Substitutions in a minibinder against a GNAT family N-acetyltransferase

The target was a GNAT family N-acetyltransferase from Bacillota: MKIRLFEENDIKPIYELLKNELGYEVDYSLFVLRVEEMIKNNYLINVACIENKVVGFIGIEVSYVFELPKQIMRVNALAVDKNYQNKGIGKHLIQEVEKYAKTNNMAAITLNSGISRKTAHIFYEKQGYSKKGYSFIKYLK

The starting binder was: SKIFRKMNREEIFEELKELLREVLEEAGIDDPKLFEKILKEVEKKLGGVSPDKFKSEKDLGDFLYDVADPYGVFDPPHIN

A model of the two together, with the target as the first chain:
Amino acid sequence: MKIRLFEENDIKPIYELLKNELGYEVDYSLFVLRVEEMIKNNYLINVACIENKVVGFIGIEVSYVFELPKQIMRVNALAVDKNYQNKGIGKHLIQEVEKYAKTNNMAAITLNSGISRKTAHIFYEKQGYSKKGYSFIKYLK
Amino acid sequence: SKIFRKMNREEIFEELKELLREVLEEAGIDDPKLFEKILKEVEKKLGGVSPDKFKSEKDLGDFLYDVADPYGVFDPPHIN
């Protein structure tokens, strides 16, 4: 398994992962424009590959917050192909971005995990993450 | 909400068993032999730990993590 930076040819595999694993219904042409805009705006994407097949990805954003003196990393997306789950791919994707954050002297790493995702909560707490509060969303039409 | 209280060893084992069941379900793993194998390891390792070490839900999760992580059941598949 190899983890590397995103390349343009990875847009299609990432789209399929989002559809199949997270139930995304966004039109492909709109998705391509979104990824291009994300890359222009401080988003970084790593992919996990097995025999040149993209089997997972992680998307991160680097920014500042008022209460910390250095940049922070927000993990915005992680998905692993259903046929390749439970093999440490998600763990390695997380570990690689943590290494990147440490190398770049960032102040913190943040992510949201669904309230009912006990396995993920146990994993992140074991890795040193702390539960900080609830995340609220209001969908606008 | 579940009030965390001081538990004896049998109560801790039942909590860990239920937690393991939930973890395997979330991982999409329907493997009764694996469940029993991990559960036997939980029982074995629990026998060497004082019940007083279990003061919170985090202590249960940490213990189960250390026992079951080698089987790949704590590999996060999704963030959204």
């Amino acid at each position: 398994m190899k983890i590397r930076l995103f390349e343009e040819n990875d847009i299609k595999p990432i789209y399929e992962l989002l559809k199949n694993e997270l139930g995304y219904e966004v039109d492909y042409s709109l998705f391509v424009l979104r990824v291009e805009e994300m890359i222009k705006n401080n988003y970084l994407i790593n992919v996990a590959c097995i025999e040149n097949k993209v089997v997972g990805f992680i998307g991160i954003e680097v920014s500042y917050v008022f209460e910390l003196p250095k940049q922070i990393m927000r993990v915005n997306a992680l998905a692993v192909d259903k046929n390749y789950q439970n093999k440490g791919i998600g763990k390695h994707l997380i570990q690689e971005v943590e290494k990147y954050a440490k190398t770049n002297n960032m102040a913190a790493i943040t992510l949201n995990s669904g309230i009912s995702r006990k396995t993920a909560h146990i994993f992140y707490e074991k890795q040193g993450y702390s539960k900080k509060g609830y995340s609220f969303i209001k969908y606008l039409k | 909400s579940k009030i965390f209280r001081k538990m004896n060893r049998e109560e801790i084992f039942e909590e860990l068993k239920e937690l393991l069941r939930e973890v395997l379900e979330e991982a999409g793993i329907d493997d009764p032999k694996l469940f029993e194998k991990i559960l036997k390891e939980v029982e074995k390792k629990l026998g060497g730990v004082s019940p007083d070490k279990f003061k919170s839900e985090k202590d249960l999760g940490d213990f189960l993590y250390d026992v079951a992580d080698p089987y790949g059941v704590f590999d996060p598949p999704h963030i959204n």

All structures and binding effects described here were computed, and none was measured.

1. The first round made I29M and F74A in the starting binder, our initial reference, and predicted binding fell sharply. Binder I29 had rested against target N86, and F74 against target T119 and I122. The variant could not be placed reliably, so it offered no new contacts to read. Losing the aromatic ring was a plausible cause, though the two substitutions were not separated.

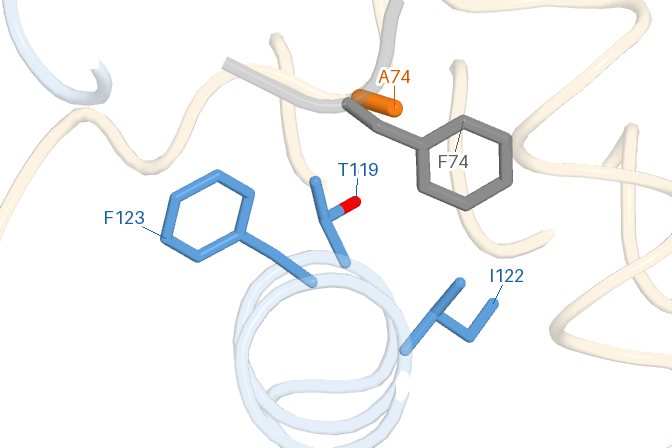
F74A near target T119, I122 and F123, with the old side chain gray, the new one orange and target residues blue. The close-ups each come from a single predicted structure, whose polar contacts are dashed; the text counts only contacts that most of the models share.

2. With G72H and I79M, the modelled grip on the target was tighter than before. In the binder's terminal loop, G72 had only grazed target N86, whereas histidine lay along N86, K87 and G88. Binder M79 kept the backbone hydrogen bond to target L78 and the packing on V75, A77 and L78, and also reached L111. The added packing apparently outweighed binder E26's lost contacts with target R117 and K118. This variant became the reference.

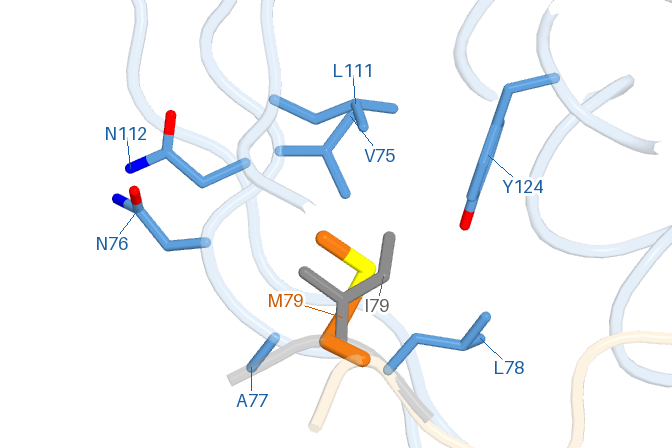
I79M among target V75, A77, L78 and L111.

3. Given L19I and D75A, the binder was expected to bind far less strongly. Its D75 had hydrogen-bonded to the target backbone from K87 through K91, where a loop entered a helix and exposed amides would suit a carboxylate. Alanine made none of those bonds, and binder I19 also drew back from target K118 and I122. I suspected the aspartate mattered more, but neither substitution was tested alone.

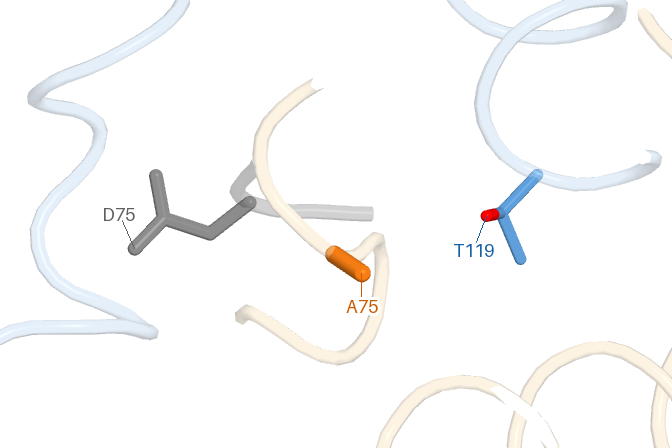
D75A near target T119, with the old binder laid onto the new pose.

4. For Y65T with N80Y, the prediction was much weaker binding. Y65, on the binder's fourth helix, had covered target I122, F123 and K126 while hydrogen-bonding to K91 and Q127. Threonine retained only the K126 contact, probably being too short to span that patch. Binder Y80 added packing on target Y24 but gave up the backbone hydrogen bond to R117.

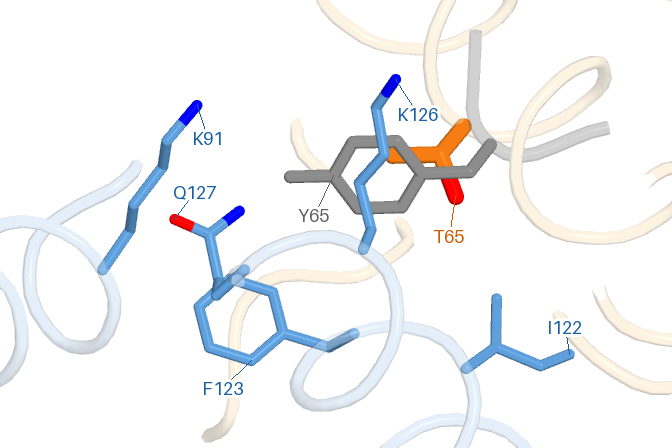
Y65T facing target K91, I122, F123, K126 and Q127.

5. V23I and Y65F moved predicted binding downward. Binder I23 made fuller contact with target T119 than valine had, and F65 still covered target I122, F123 and K126. What disappeared were the hydrogen bonds to target K91 and Q127, suggesting that the tyrosine contributed through its hydroxyl as well as its ring.

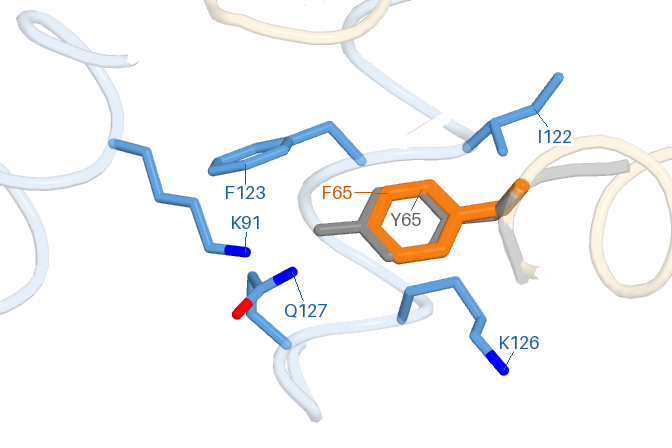
Y65F beside target K91, I122, F123, K126 and Q127.

6. The variant carrying G61L and H78Q had a much looser computed grip. Binder L61 met target I122, which glycine had hardly reached, and Q78 touched target L22 as histidine had. Elsewhere, binder L19 came away from target K118 and I122. The new bulk may have crowded it out, although a cost from replacing the histidine could not be excluded.

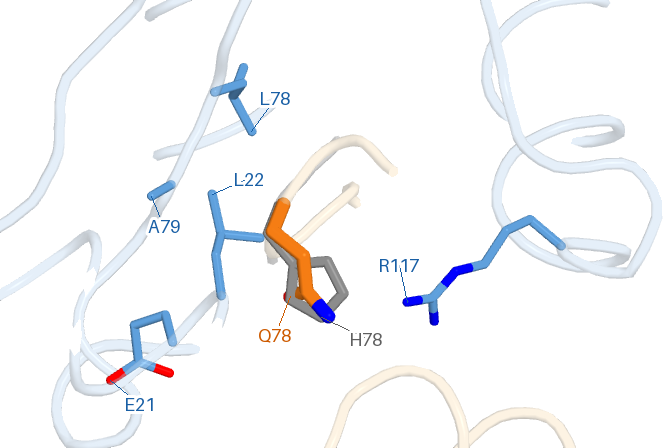
H78Q near target E21, L22 and A79.

7. With D62G and F74W, the binder was predicted to hold on far less strongly. Position 62 only skimmed target K126 either way. Tryptophan extended the packing on target T119 and I122 to F123, but binder D75 lost its hydrogen bonds to the target backbone at K87 and G88. Perhaps the larger ring displaced its neighbour; glycine may also have destabilized the binder's fourth helix.

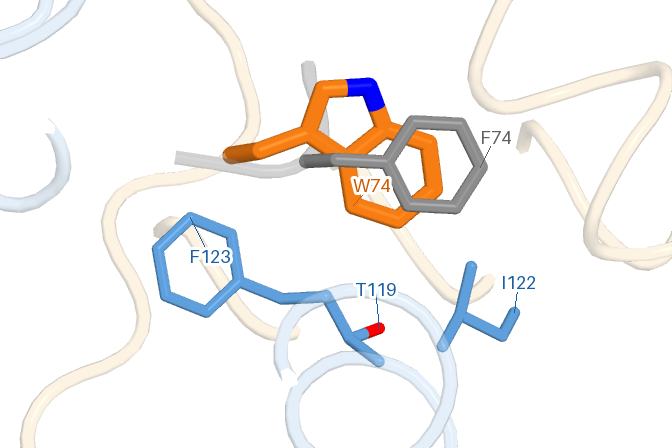
F74W against target T119, I122 and F123.

8. My reading of the prediction for Y65Q and H78I was that they greatly weakened binding. No dependable bound arrangement emerged. The pair removed the binder ring that had covered target I122, F123 and K126, along with the histidine beside target L22, but I could not tell what the replacements did.

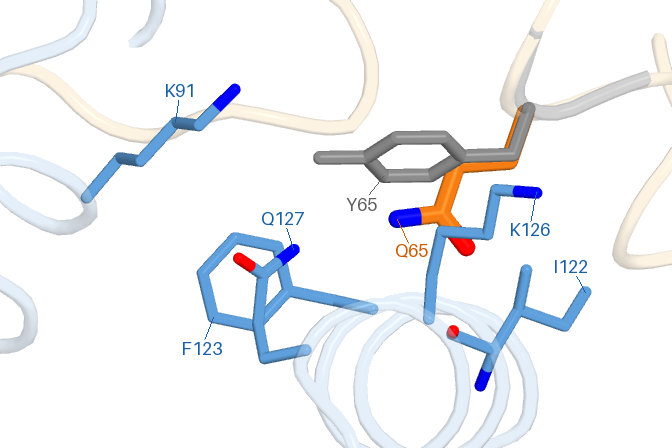
Y65Q near target I122, F123 and K126, with the variant laid onto the earlier design's pose.

9. For P76I and M79A, the direction of predicted binding was downward. Binder P76 had nestled among target L78, G90 and F123, while isoleucine touched A120 and F123. Alanine at binder position 79 kept its backbone hydrogen bond and packing with target L78 but lost V75, A77 and L111. Backbone pairing with this strand seemed to need support from the surrounding side chains.

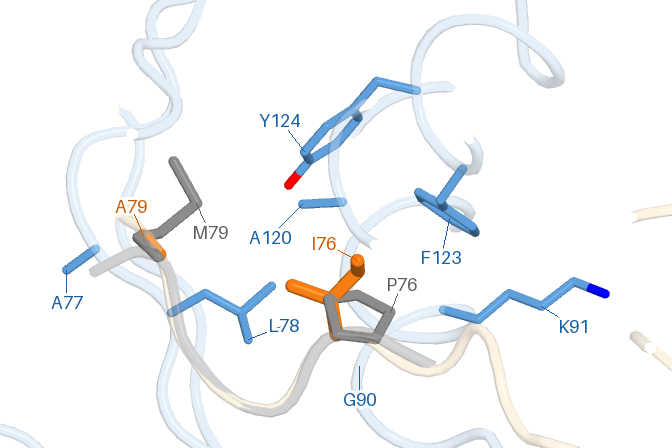
M79A and P76I among target A77, L78, G90, A120 and F123.

10. With E22R and I29L, the modelled grip was about as tight as before. Binder E22 had formed a salt bridge with target K118; arginine instead lay against that lysine and hydrogen-bonded to the backbone of target S116. Binder L29 preserved the contact with target N86. The salt bridge looked replaceable, and the reference stayed as it was.

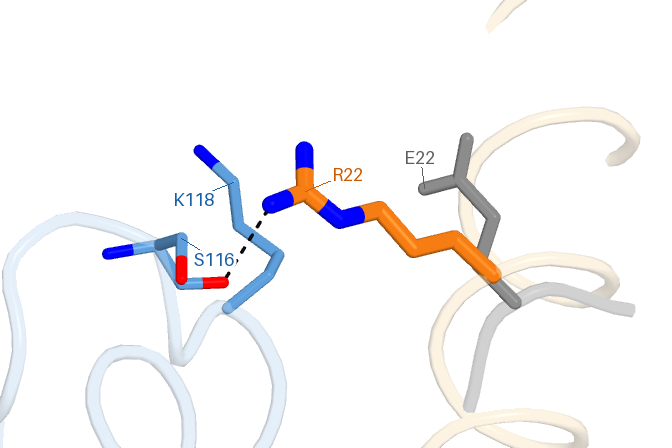
E22R beside target S116 and K118.

11. Carrying E22S and N80F, the binder was expected to bind about as strongly as the reference. Serine gave up the salt bridge to target K118 and found no lasting partner. Binder F80 added target L18 to the existing L22 contact but lost the backbone hydrogen bond to R117. Either the effects cancelled or both were small, and neither substitution was kept.

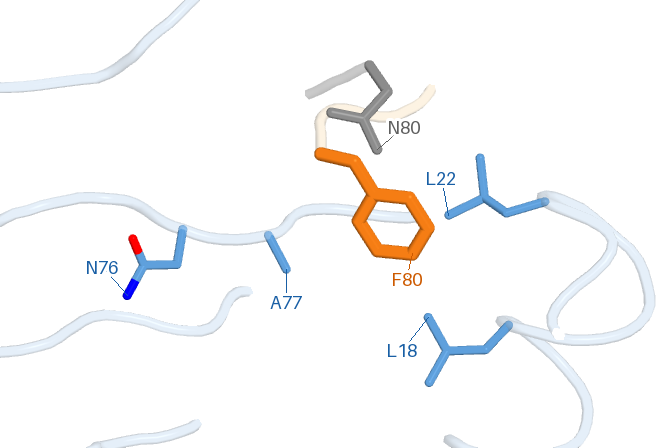
N80F near target L18 and L22, with the old binder laid onto the new pose.

12. A27T and P77K left binding essentially unchanged in the prediction. Binder position 27 traded a backbone hydrogen bond to target N86 for packing on T119. Binder K77, like the proline, paired with the backbone of target V80 and leaned on Q85. A main-chain bond can survive a very different side chain, which may explain the tolerance. The pair was not carried forward.

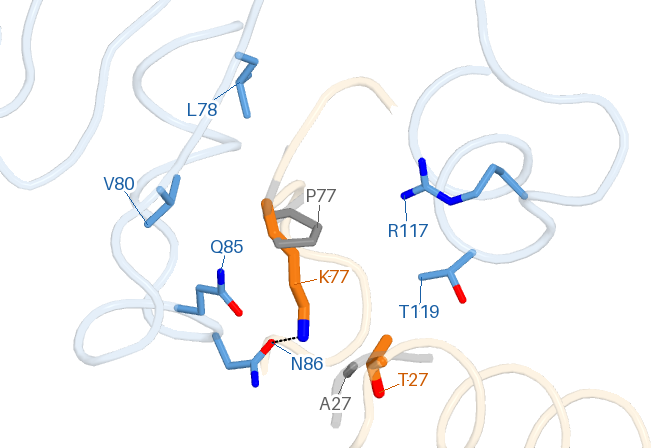
P77K and A27T with target V80, Q85, N86 and T119.

13. F74M with P77Q sent computed binding downward. Binder M74 held target I122 but lost T119, while Q77 left target V80 and Q85 for A79. Binder D75 also lost its bond to the backbone of target K87. The loop appeared to have slipped, possibly because flexible methionine braced it less well than a ring, though glutamine may have contributed.

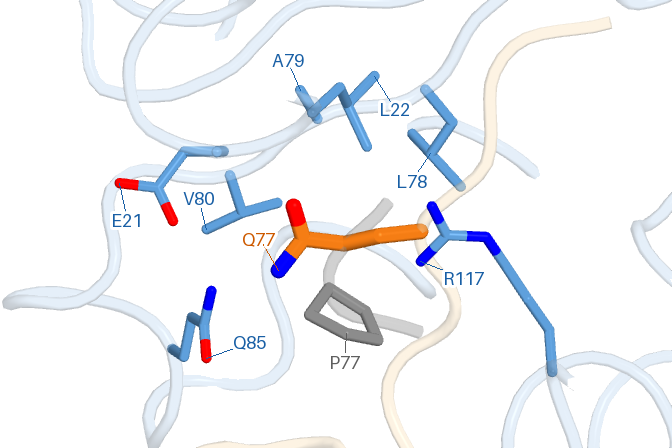
P77Q near target A79, V80 and Q85.

14. The E22Q and D62E variant's predicted grip was neither appreciably tighter nor looser. Glutamine replaced the salt bridge to target K118 with a hydrogen bond and packing, and the longer acid at binder position 62 settled against target K126. A negative charge at binder position 22 again seemed unnecessary. The reference was retained.

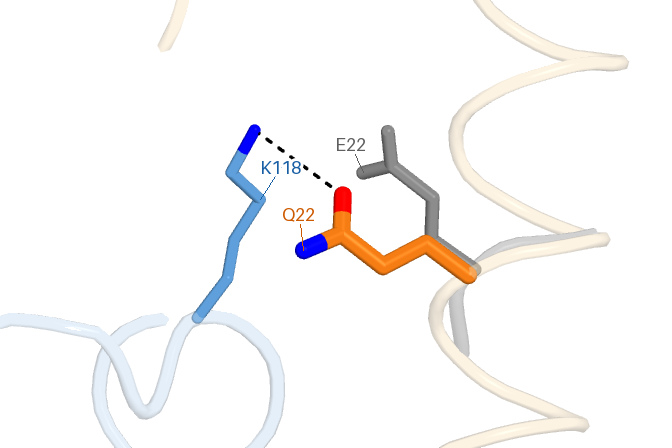
E22Q beside target K118.

15. Once given V23D and F74L, the binder was predicted to bind far less strongly, and its position on the target was too uncertain to interpret. Binder V23 had sat at the edge of target T119, which F74 also touched. Putting a charge there while shrinking the ring to leucine could have disrupted a small hydrophobic cluster.

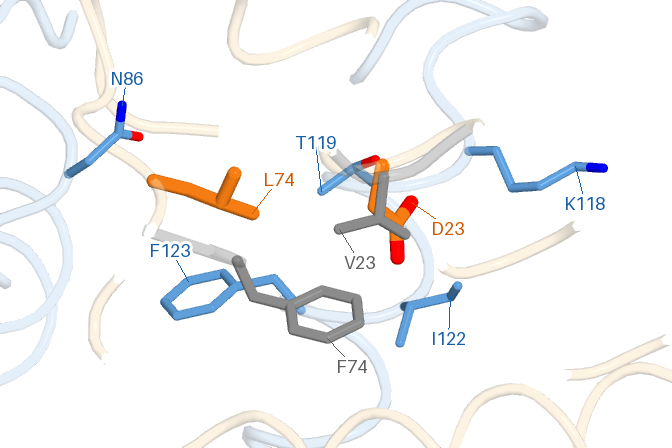
F74L and V23D near target T119 and I122, with the variant laid onto the earlier design's pose.

16. E26Y and H72W weakened predicted binding substantially. E26, on the binder's second helix, had hydrogen-bonded to both the backbone and side chain of target T119, whereas tyrosine merely lay against R117 and T119. Binder W72 touched target N86, K87 and G88 just as histidine had. The lost polar bonds were therefore the likelier cause, though tryptophan's bulk might also have counted.

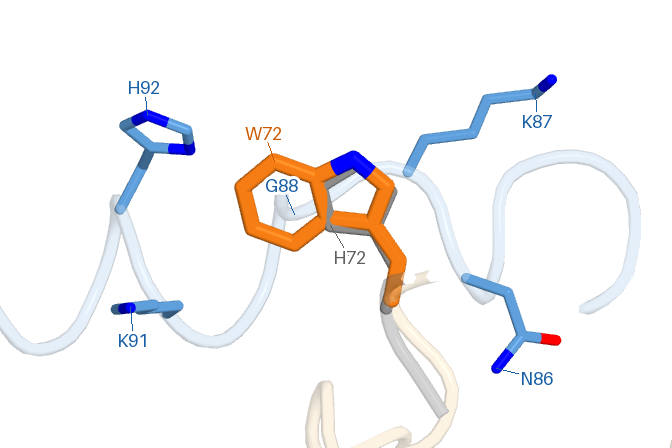
H72W along target N86, K87 and G88.

17. With I3N and P77S, predicted binding moved upward. Position 3, on the binder's first helix, made no persistent target contact as either residue. Serine kept proline's backbone hydrogen bond to target V80 and its contact with Q85, so the contacts did not explain the gain. Both substitutions entered the reference.

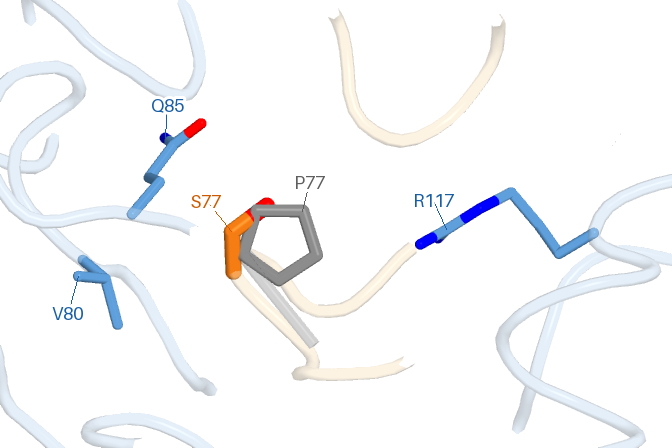
P77S near target V80, Q85 and R117.

18. The A27L and N80E variant had a looser modelled grip than the new reference. Binder L27 met target T119 and lost the backbone hydrogen bond to N86, but threonine had made that same trade without a net penalty. This time binder I29 also left target N86, and E80 lost asparagine's faint contacts with target G114 and R117. Either difference might have contributed.

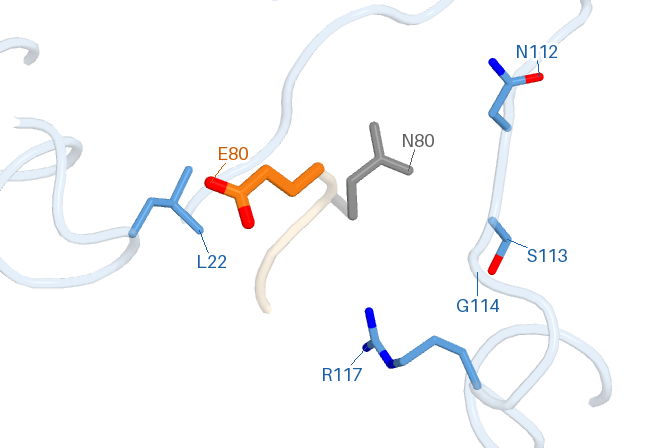
N80E near target L22, G114 and R117.

19. With E22I and D62F, the binder was expected to bind more strongly. Isoleucine exchanged the salt bridge with target K118 for packing against it, and phenylalanine spread across target E125 and K126, where aspartate had touched only K126. Lysine and glutamate have nonpolar stems, and covering these probably helped, although the credit could not be divided. Both substitutions were kept.

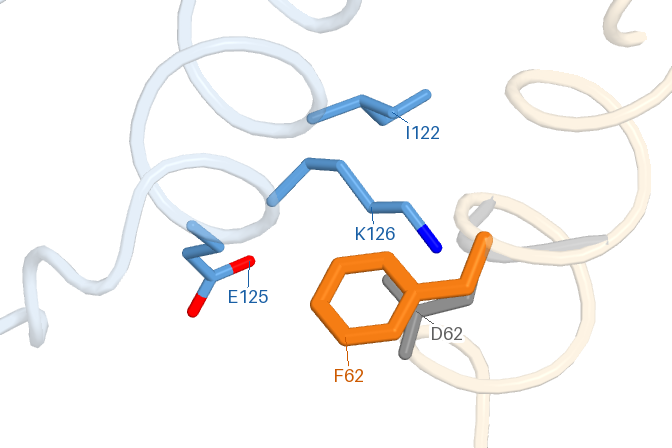
D62F beside target I122, E125 and K126.

The best design came from round 19 and was predicted to bind far better than the start. It carried I3N, E22I, D62F, G72H, P77S and I79M: SKNFRKMNREEIFEELKELLRIVLEEAGIDDPKLFEKILKEVEKKLGGVSPDKFKSEKDLGFFLYDVADPYHVFDPSHMN

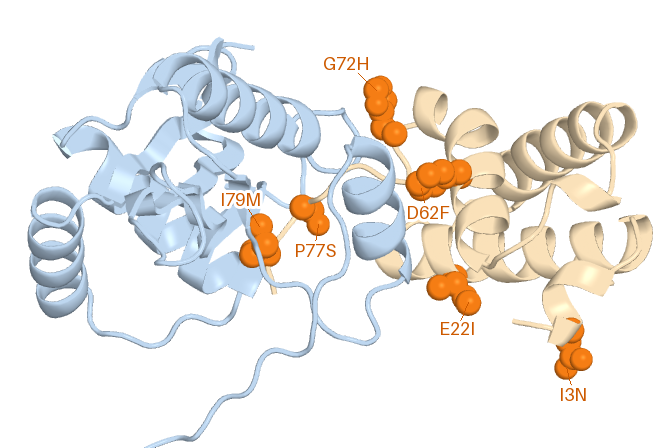
The whole final complex, with the target pale blue, the binder pale orange and side chains that differ from the start as orange spheres.

Taken together, the predictions favored a binder loop fitted closely to the target backbone. That meant aspartate at binder position 75 for target K87 through K91, proline at 76 against target L78 and F123, and main-chain hydrogen bonds from binder 77 and 79 to target V80 and L78. Histidine at 72, serine at 77 and a long hydrophobic side chain at 79 accompanied predicted gains. Phenylalanine was preferred at 74, since every variant replacing it fared worse.

On the binder helices, the predictions favored tyrosine at 65, with both ring and hydroxyl engaged, and glutamate at 26 to bond with target T119. Binder position 22 was permissive, and did best as isoleucine paired with phenylalanine at 62, covering target K118, E125 and K126. They argued against trimming binder 65, 75 or 79, adding bulk at 61, or placing a charge at 23, leucine at 27 or glycine at 62. Because substitutions always came in pairs, each of these preferences remained an inference.